Engineer: The target is a biotin/lipoyl-binding protein with this sequence: MKKYKFTINGNIYNVSIKGMEDNQIDVEINGTPYAVELQQEIKQPKTPKLVRARVPQPTQEQQRIPQQQVAGFAVKAPLPGTIVAFAVKPGDSVERGSLLFTMEAMKMENQISAEQAGTIKTIQVQAGQSVLQDQVVMIME

The starting design is a 92-residue minibinder: SRRRRIRRRLRRLMRLLRLAQKEFMRLFEEGNLEEALIAFITYMALYAFIEDEMRETGEMSEEFMKELEKHRKMMKMFKKALEKRMREAAEQ

Predicted complex (target, then binder):
């Protein structure tokens, strides 16, 4: 089996993967075995099927809209969290590495920087707003 | 075919990687620091295992490379947050 070595907060962890079945990963960390169960979060709408409804199938409502990149690229939230502040406004030009906004995630303030140069086209969320992982925060050109 | 089986295995491994990401987030937010540490180490090990599998099989599609890049950035953020929490716990 392959072994890996990681350093976290100055501590060294020697890790080997012993097995993977279903949603369980068996690892050995510094000689100690762990069975790590990866739980899926399941959202289930309660659908009572007591109704033998005569409701017709939904007709030709097409709700699927192709996502088109029209003259820009999206800057997305890397984690779920809350927007703290924007360092830019529409019309600003930024370089790679320029601070775009800060957000609170994982009990700390995270600085989100531009991955490439461009101009801010729109900002689609507000300071104080909660965002999901991969939610679009702004569009750049 | 052999390529198709490799791709199917890699997609399954990527699904496990996404589950490991979510498991760390859950445990970290609940304040279960010891369990969160184990989950993070598992997440990093699974990432490295997938990277090795892609290198060894030569299956380097843009799909897989983009997903690994997202996880690499996520691991850096997770490590920073976890180390901060570990230092805070040690100061009490």
């Amino acid at each position: 089996m392959k072994k890996y070595k990681f350093t976290i907060n100055g501590n060294i962890y020697n890790v080997s993967i012993k097995g993977m079945e279903d949603n369980q990963i068996d690892v050995e960390i510094n000689g100690t075995p762990y069975a790590v169960e990866l739980q899926q979060e399941i959202k289930q709408p309660k659908t009572p099927k007591l109704v033998r409804a005569r409701v017709p199938q939904p007709t030709q409502e097409q709700q699927r809209i192709p996502q088109q990149q029209v003259a820009g690229f999206a800057v997305k939230a890397p984690l779920p969290g809350t927007i703290v502040a924007f360092a830019v406004k529409p019309g600003d030009s930024v370089e790679r590495g320029s601070l775009l906004f800060t957000m609170e995630a994982m009990k700390m303030e995270n600085q989100i920087s531009a991955e490439q140069a461009g101009t801010i086209k729109t900002i689609q969320v507000q300071a104080g707003q909660s965002v999901l992982q991969d939610q679009v925060v702004m569009i750049m050109e | 075919s052999r390529r198709r089986r490799i791709r199917r295995r890699l997609r399954r491994l990527m699904r496990l990687l996404r589950l490991a990401q979510k498991e760390f987030m859950r445990l970290f937010e609940e304040g279960n620091l010891e369990e969160a540490l184990i989950a993070f180490i598992t997440y990093m090990a699974l990432y490295a295992f997938i990277e090795d599998e892609m290198r060894e099989t030569g299956e380097m599609s843009e799909e897989f490379m983009k997903e690994l890049e997202k996880h690499r950035k996520m691991m850096k953020m997770f490590k920073k947050a976890l180390e901060k929490r570990m230092r805070e716990a040690a100061e009490q």

How does it sit on the target?

Analyst: All structures and binding effects here are computed; none is measured. The binder has three helices. Helix 2 lies across the target's strands, against Tyr4, Phe6, Ile8, Tyr13 and Ile17. Helix 1 meets target Met20, Leu38 and Met106, while helix 3 covers target Leu79, Met106 and Met108 and reaches Asn9.

Engineer: Each design is compared with the parent sequence, the best so far. Categorise the binder replacement K70R: affinity-enhancing, affinity-reducing or affinity-neutral.

Analyst: Affinity-neutral, as predicted. Binder Lys70 forms a salt bridge with target Asp134. Arginine keeps the charge but finds no lasting partner, suggesting that the bridge contributes little.

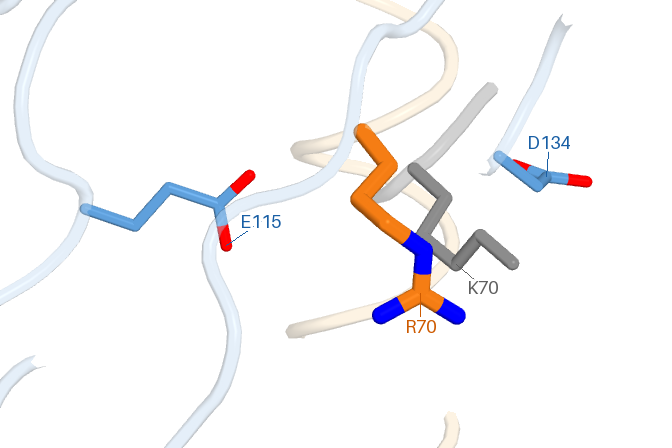
K70R near target Glu115 and Asp134, with the old side chain gray, the new one orange and target residues blue. Each close-up shows one of several predicted models, with close polar atoms joined by dashes; a bond that most other predictions lack is treated as absent in the text.

Engineer: Does A48N bind less or more avidly than the parent sequence?

Analyst: Equally avidly, by prediction. Alanine and the larger, polar asparagine both rest against target Tyr4. Added contacts nearby on helix 2, including binder Ile41 with target Phe6, bring no evident benefit.

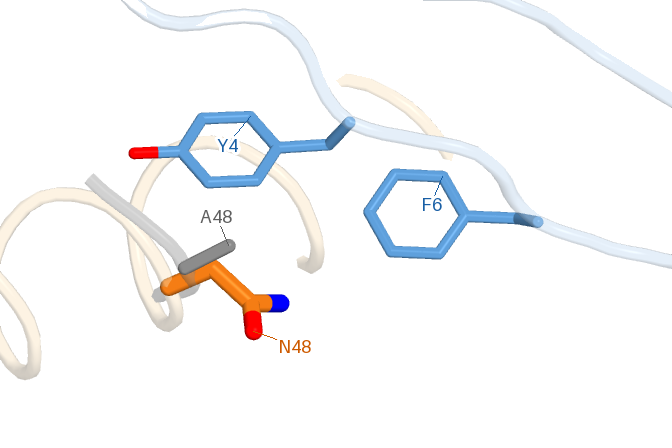
A48N beside target Tyr4 and Phe6.

Engineer: How would E23K/F40Y/K73Q/E83K change the interaction?

Analyst: It is not expected to change it. Binder Lys23 trades target Leu38 for Val36 and Glu37, hydrogen-bonding to the latter's backbone, and binder Tyr40 keeps a ring on target Ile8. Binder Gln73 loses the salt bridge to target Glu115, while binder Lys83 still touches target Asn9 but gives up its backbone hydrogen bond and the Ile8 contact. Gains and losses may cancel.

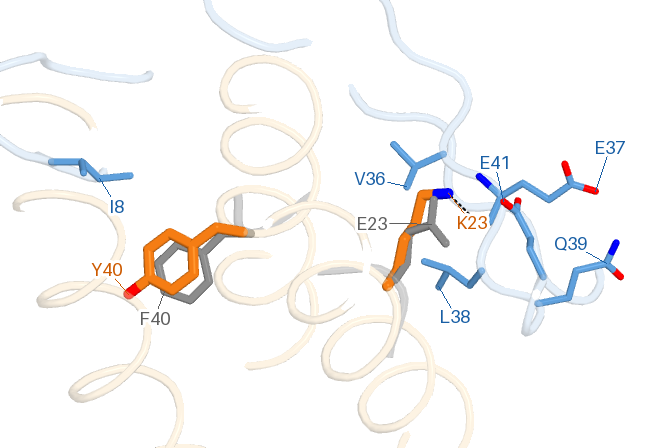
E23K and F40Y with target Ile8, Val36, Glu37 and Leu38.

Engineer: Does L37I/I41W favour binding or disfavour it?

Analyst: The prediction is that it disfavours it. On helix 2, Leu37 touches target Ile8 and Tyr13, whereas isoleucine holds neither. Binder Trp41 keeps its predecessor's partners, target Ile8, Tyr13, Val15 and Ile29, but binder Met44 loses target Ile8. Altered branching or added bulk could disturb this patch.

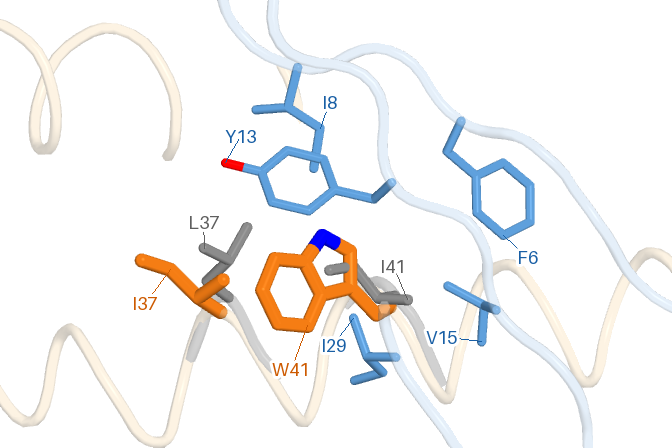
L37I/I41W among target Ile8, Tyr13, Val15 and Ile29.

Engineer: Is binding lower or higher after L19Q?

Analyst: Neither; computed binding is essentially the same. Leu19 on helix 1 lies against target Leu38 and Gln40. Glutamine retains the first and hydrogen-bonds to target Asn23, so this partly polar site seems to accept either chemistry.

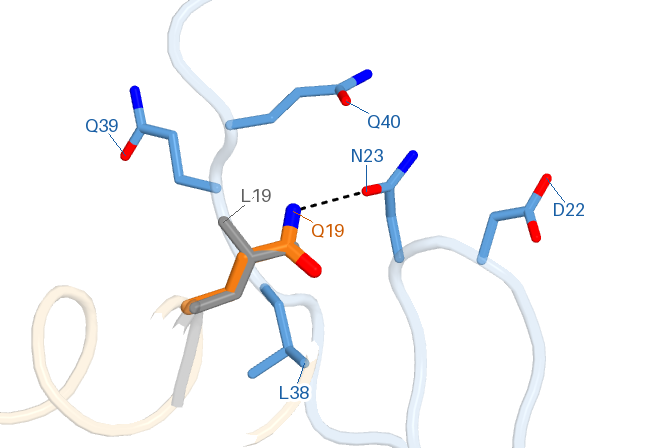
L19Q near target Asn23, Leu38 and Gln40.

Engineer: Which affinity category fits L13V/M86Y?

Analyst: Predicted affinity-neutral. The binder's smaller Val13 still reaches target Met20, and its Tyr86 takes over methionine's contact with target Asn9. Binder Leu16 gains hydrophobic contacts while binder Glu83 leaves target Ile8, with no apparent net effect.

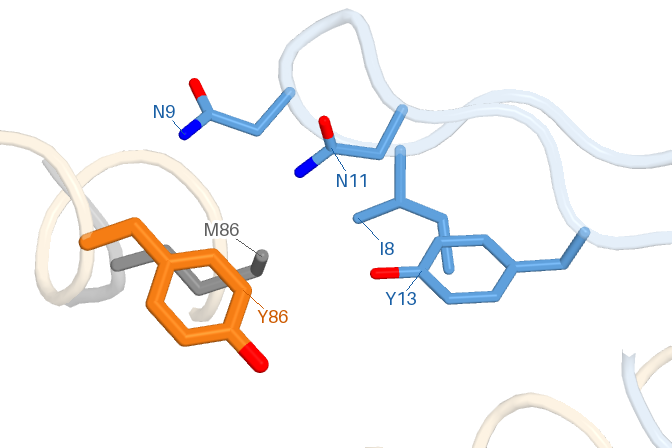
M86Y near target Ile8, Asn9 and Asn11.

Engineer: Does the E56W design bind less or more avidly?

Analyst: Equally avidly, as modelled. Glu56 on helix 2 pairs with target Lys2, while tryptophan settles against nothing on the target. This salt bridge also looks dispensable.

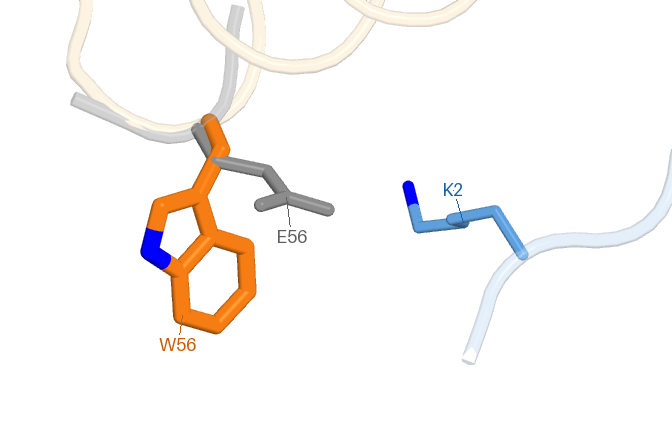
E56W beside target Lys2.

Engineer: How would A20V/A48N alter the interaction?

Analyst: It is predicted to leave it much the same. Binder Val20 touches target Leu38 as alanine does, its extra carbons finding no new partner. Binder Asn48 again stays on target Tyr4.

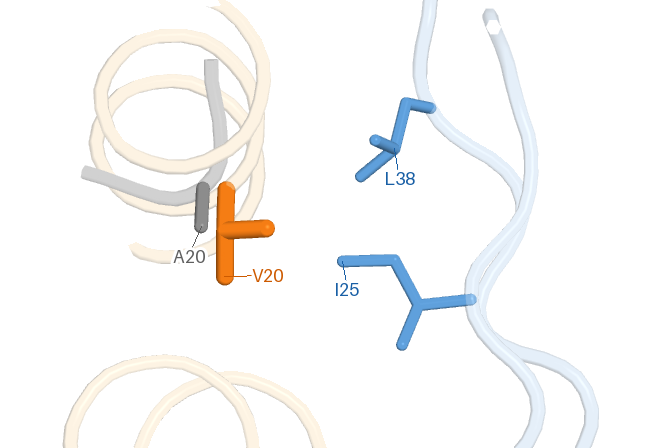
A20V with target Ile25 and Leu38.

Engineer: Is binding favoured or disfavoured by L37Y/T42M?

Analyst: Disfavoured, according to the prediction. Binder Tyr37 keeps leucine's partners and adds a hydrogen bond to target Tyr13. Binder Met42 extends threonine's contacts with target Ile25 and Val36 to Val27 and Leu38. These gains do not explain the decline, though larger side chains might crowd helix 2 against the strands.

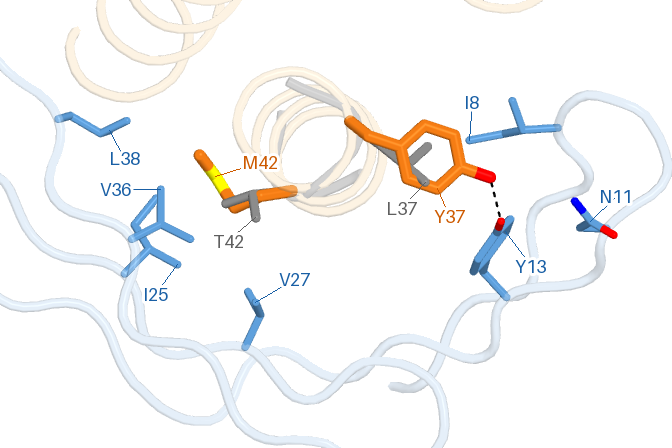
L37Y/T42M with target Tyr13, Ile25, Val27, Val36 and Leu38.

Engineer: After L16F/L37F, is binding lower or higher?

Analyst: Predicted binding is about level. Binder Leu16 only grazes the target, whereas phenylalanine settles against its Met20, Asp22, Asn23 and Ile25. Binder Phe37 retains target Ile8 and Tyr13, so a ring can fit there. Losses elsewhere, including binder Thr42 with target Val36, may offset the gains.

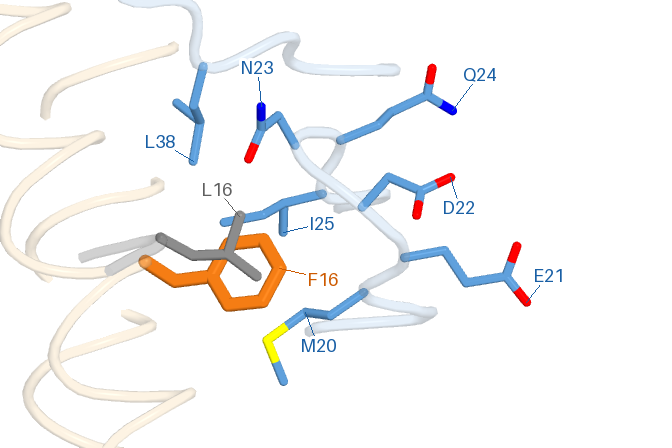
L16F near target Met20, Asp22, Asn23 and Ile25.

Engineer: Categorise R85E by its effect on affinity.

Analyst: Affinity-enhancing, in the prediction. Arg85 on helix 3 has no stable target contact. Glutamate just brushes target Lys107, and binder Phe28 now rests against that lysine too. Reversing the charge plausibly makes the lysine's approach easier, although no salt bridge appears. The starting design with R85E becomes the parent sequence.

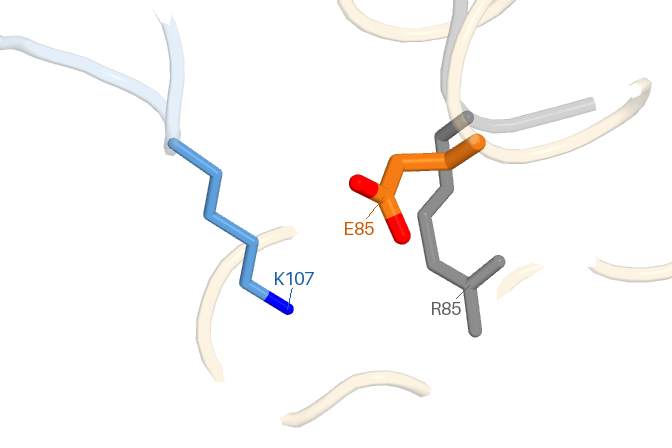
R85E beside target Lys107.

Engineer: Does F24N/K79L/E83D/E85Q bind less or more avidly than that parent sequence?

Analyst: Less avidly, by prediction. Binder Asn24 loses a faint contact with target Met106. Binder Leu79 touches target Ile8 instead of hydrogen-bonding to the Thr7 backbone, and the shorter binder Asp83 loses target Ile8 and the Asn9 backbone bond. Binder Gln85 removes the charge near target Lys107, which also parts from binder Phe28. Any of these could contribute.

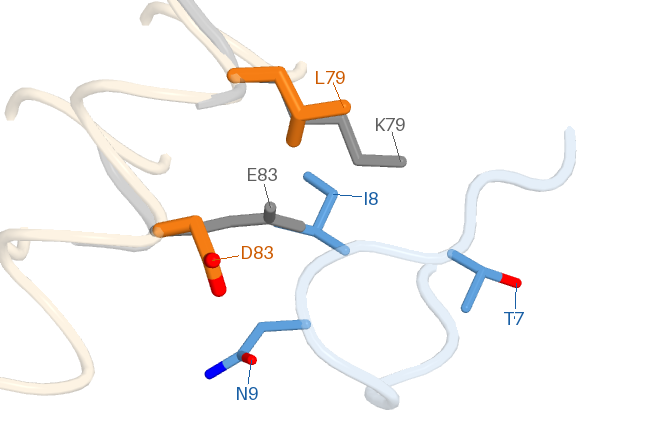
K79L and E83D with target Thr7, Ile8 and Asn9.

Engineer: What would L13M/F28M/A45Q/M86E do to the interaction?

Analyst: It is predicted to weaken it greatly. No reliable bound arrangement emerges, so the new contacts are unknown. In the parent sequence, Ala45 sits against target Phe6 and Ile17, where a longer, polar glutamine may fit poorly. But the other replacements alter the partners of target Met20, Met106, Lys107 and Asn9, so the cause stays open.

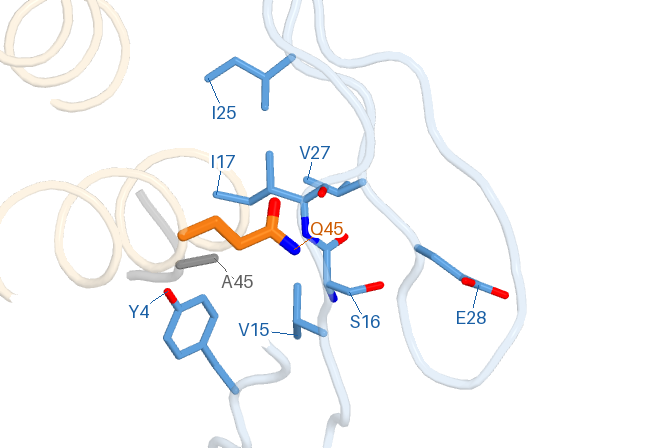
A45Q, overlaid on the parent sequence's pose, near target Val15, Ile17, Ile25 and Val27.

Engineer: Does E23H favour or disfavour binding?

Analyst: Neither, the prediction suggests. Histidine on helix 1 leans on target Leu38 just as glutamate does. A neighbouring salt bridge, binder Lys22 to target Glu41, disappears without apparent cost.

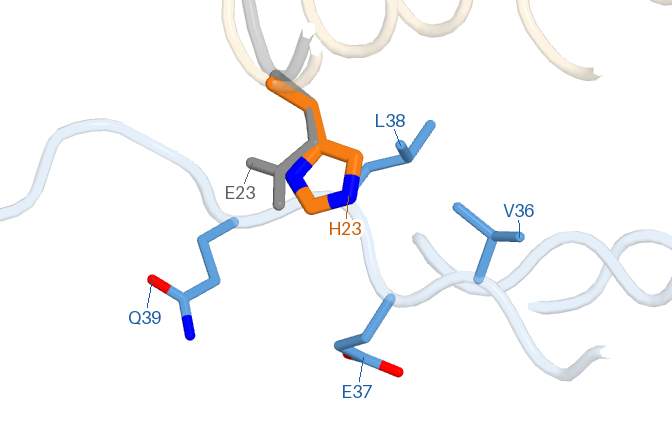
E23H near target Glu37, Leu38 and Gln39.

Engineer: Is binding lower or higher with F28L/F40H?

Analyst: Lower, as computed. Binder Leu28 keeps target Met106 but no longer reaches Lys107, and the more polar binder His40 scarcely meets target Ile8. The binder's Lys22 bridge goes too. One or both phenylalanines probably supply useful hydrophobic coverage.

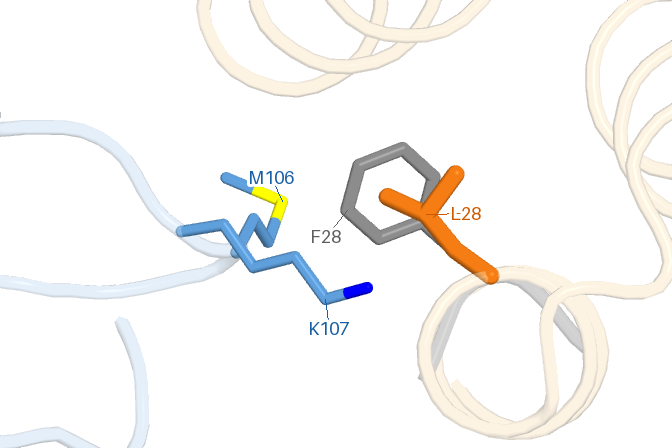
F28L with target Met106 and Lys107.

Engineer: How would you categorise A20L/F49W?

Analyst: As predicted to enhance affinity. Binder Leu20 reaches target Ile25 as well as Leu38, which neither alanine nor valine does. Binder Trp49 lays a broader ring on target Ile17 and Met20, and binder Thr42 and Leu46 gain target Val27 and Ile17, respectively. Fuller hydrophobic packing is a likely reason, though the replacements' shares are unknown. Both join R85E in the parent sequence.

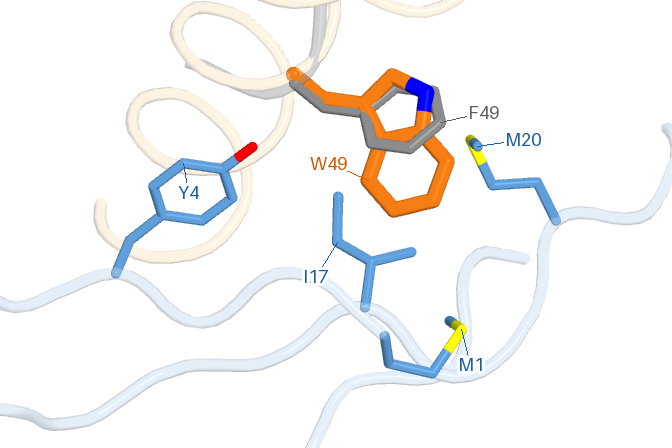
F49W near target Tyr4, Ile17 and Met20.

Engineer: Does W49Y/K73R/M74T/M77I bind less or more avidly than that?

Analyst: More avidly, as modelled. Binder Tyr49 keeps target Ile17 and Met20 and adds Lys2 and Tyr4, a mixed surface that may suit a ring with a polar tip. Binder Arg73 preserves the salt bridge to target Glu115 and adds a hydrogen bond to the Ser113 backbone. Binder Thr74 and Ile77 stay on target Leu79, though position 77 loses target Asn110. All four enter the parent sequence, with no way to divide the credit.

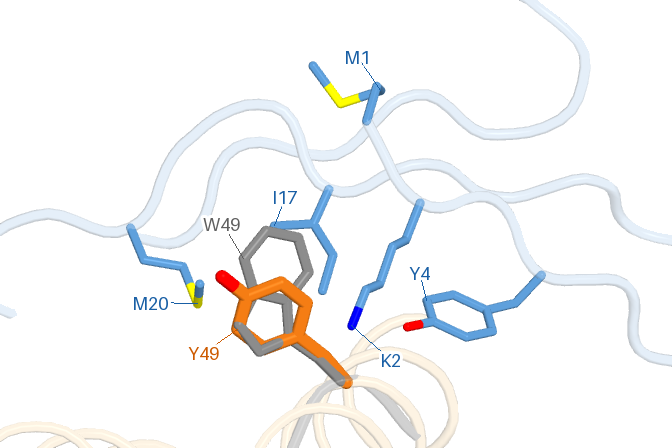
W49Y among target Lys2, Tyr4, Ile17 and Met20.

Engineer: How would E23L change the interaction?

Analyst: No real change is predicted, so Glu23 stays in the binder. Leucine touches target Leu38, as glutamate and histidine do, suggesting that this position cares little about charge or polarity.

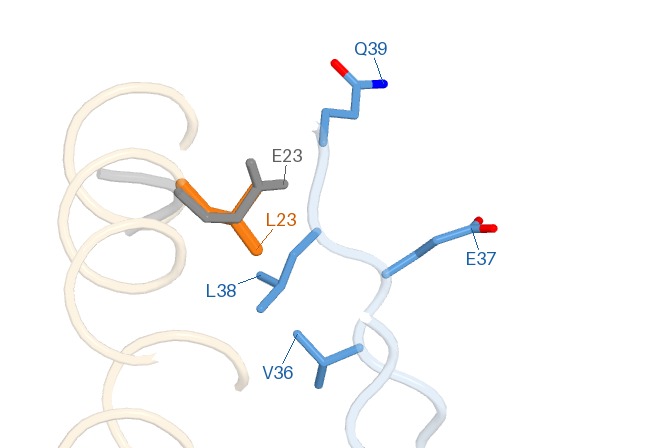
E23L near target Val36, Glu37 and Leu38.

Engineer: Which design is best overall?

Analyst: The one carrying A20L/F49Y/K73R/M74T/M77I/R85E. It has a confidently modelled interface and is predicted to bind far better than the start. Its sequence is: SRRRRIRRRLRRLMRLLRLLQKEFMRLFEEGNLEEALIAFITYMALYAYIEDEMRETGEMSEEFMKELEKHRRTMKIFKKALEKEMREAAEQ

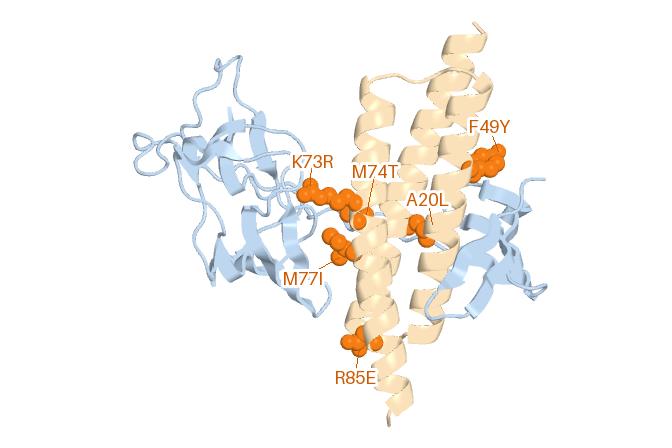
The final complex, with the target pale blue, the binder pale orange and side chains that differ from the start as orange spheres.

Engineer: What does this target want from a binder?

Analyst: The predictions favour a largely hydrophobic helix 2 against the target's strands, with binder Leu37, Ile41, Thr42, Met44, a small Ala45, and phenylalanine or tyrosine at 40. Binder Phe28 and Phe78 cover target Met106. They also favour glutamate at binder position 85, near target Lys107, the only gain traced to a single replacement. Within combinations, they favour the binder's aliphatic Leu20, aromatic Tyr49 and hydrogen-bonding Arg73, with Thr74 and Ile77 over target Leu79.

Binder positions 19, 23, 48, 56 and 70 appear tolerant. The predictions argue against enlarging 41 or 42 while altering 37, shrinking 28 and 40 together, or giving up the backbone hydrogen bonds from 79 and 83 along with the charge at 85. A long polar residue at 45 is also suspect. Each warning rests on grouped replacements, and extra contacts alone do not ensure better predicted binding.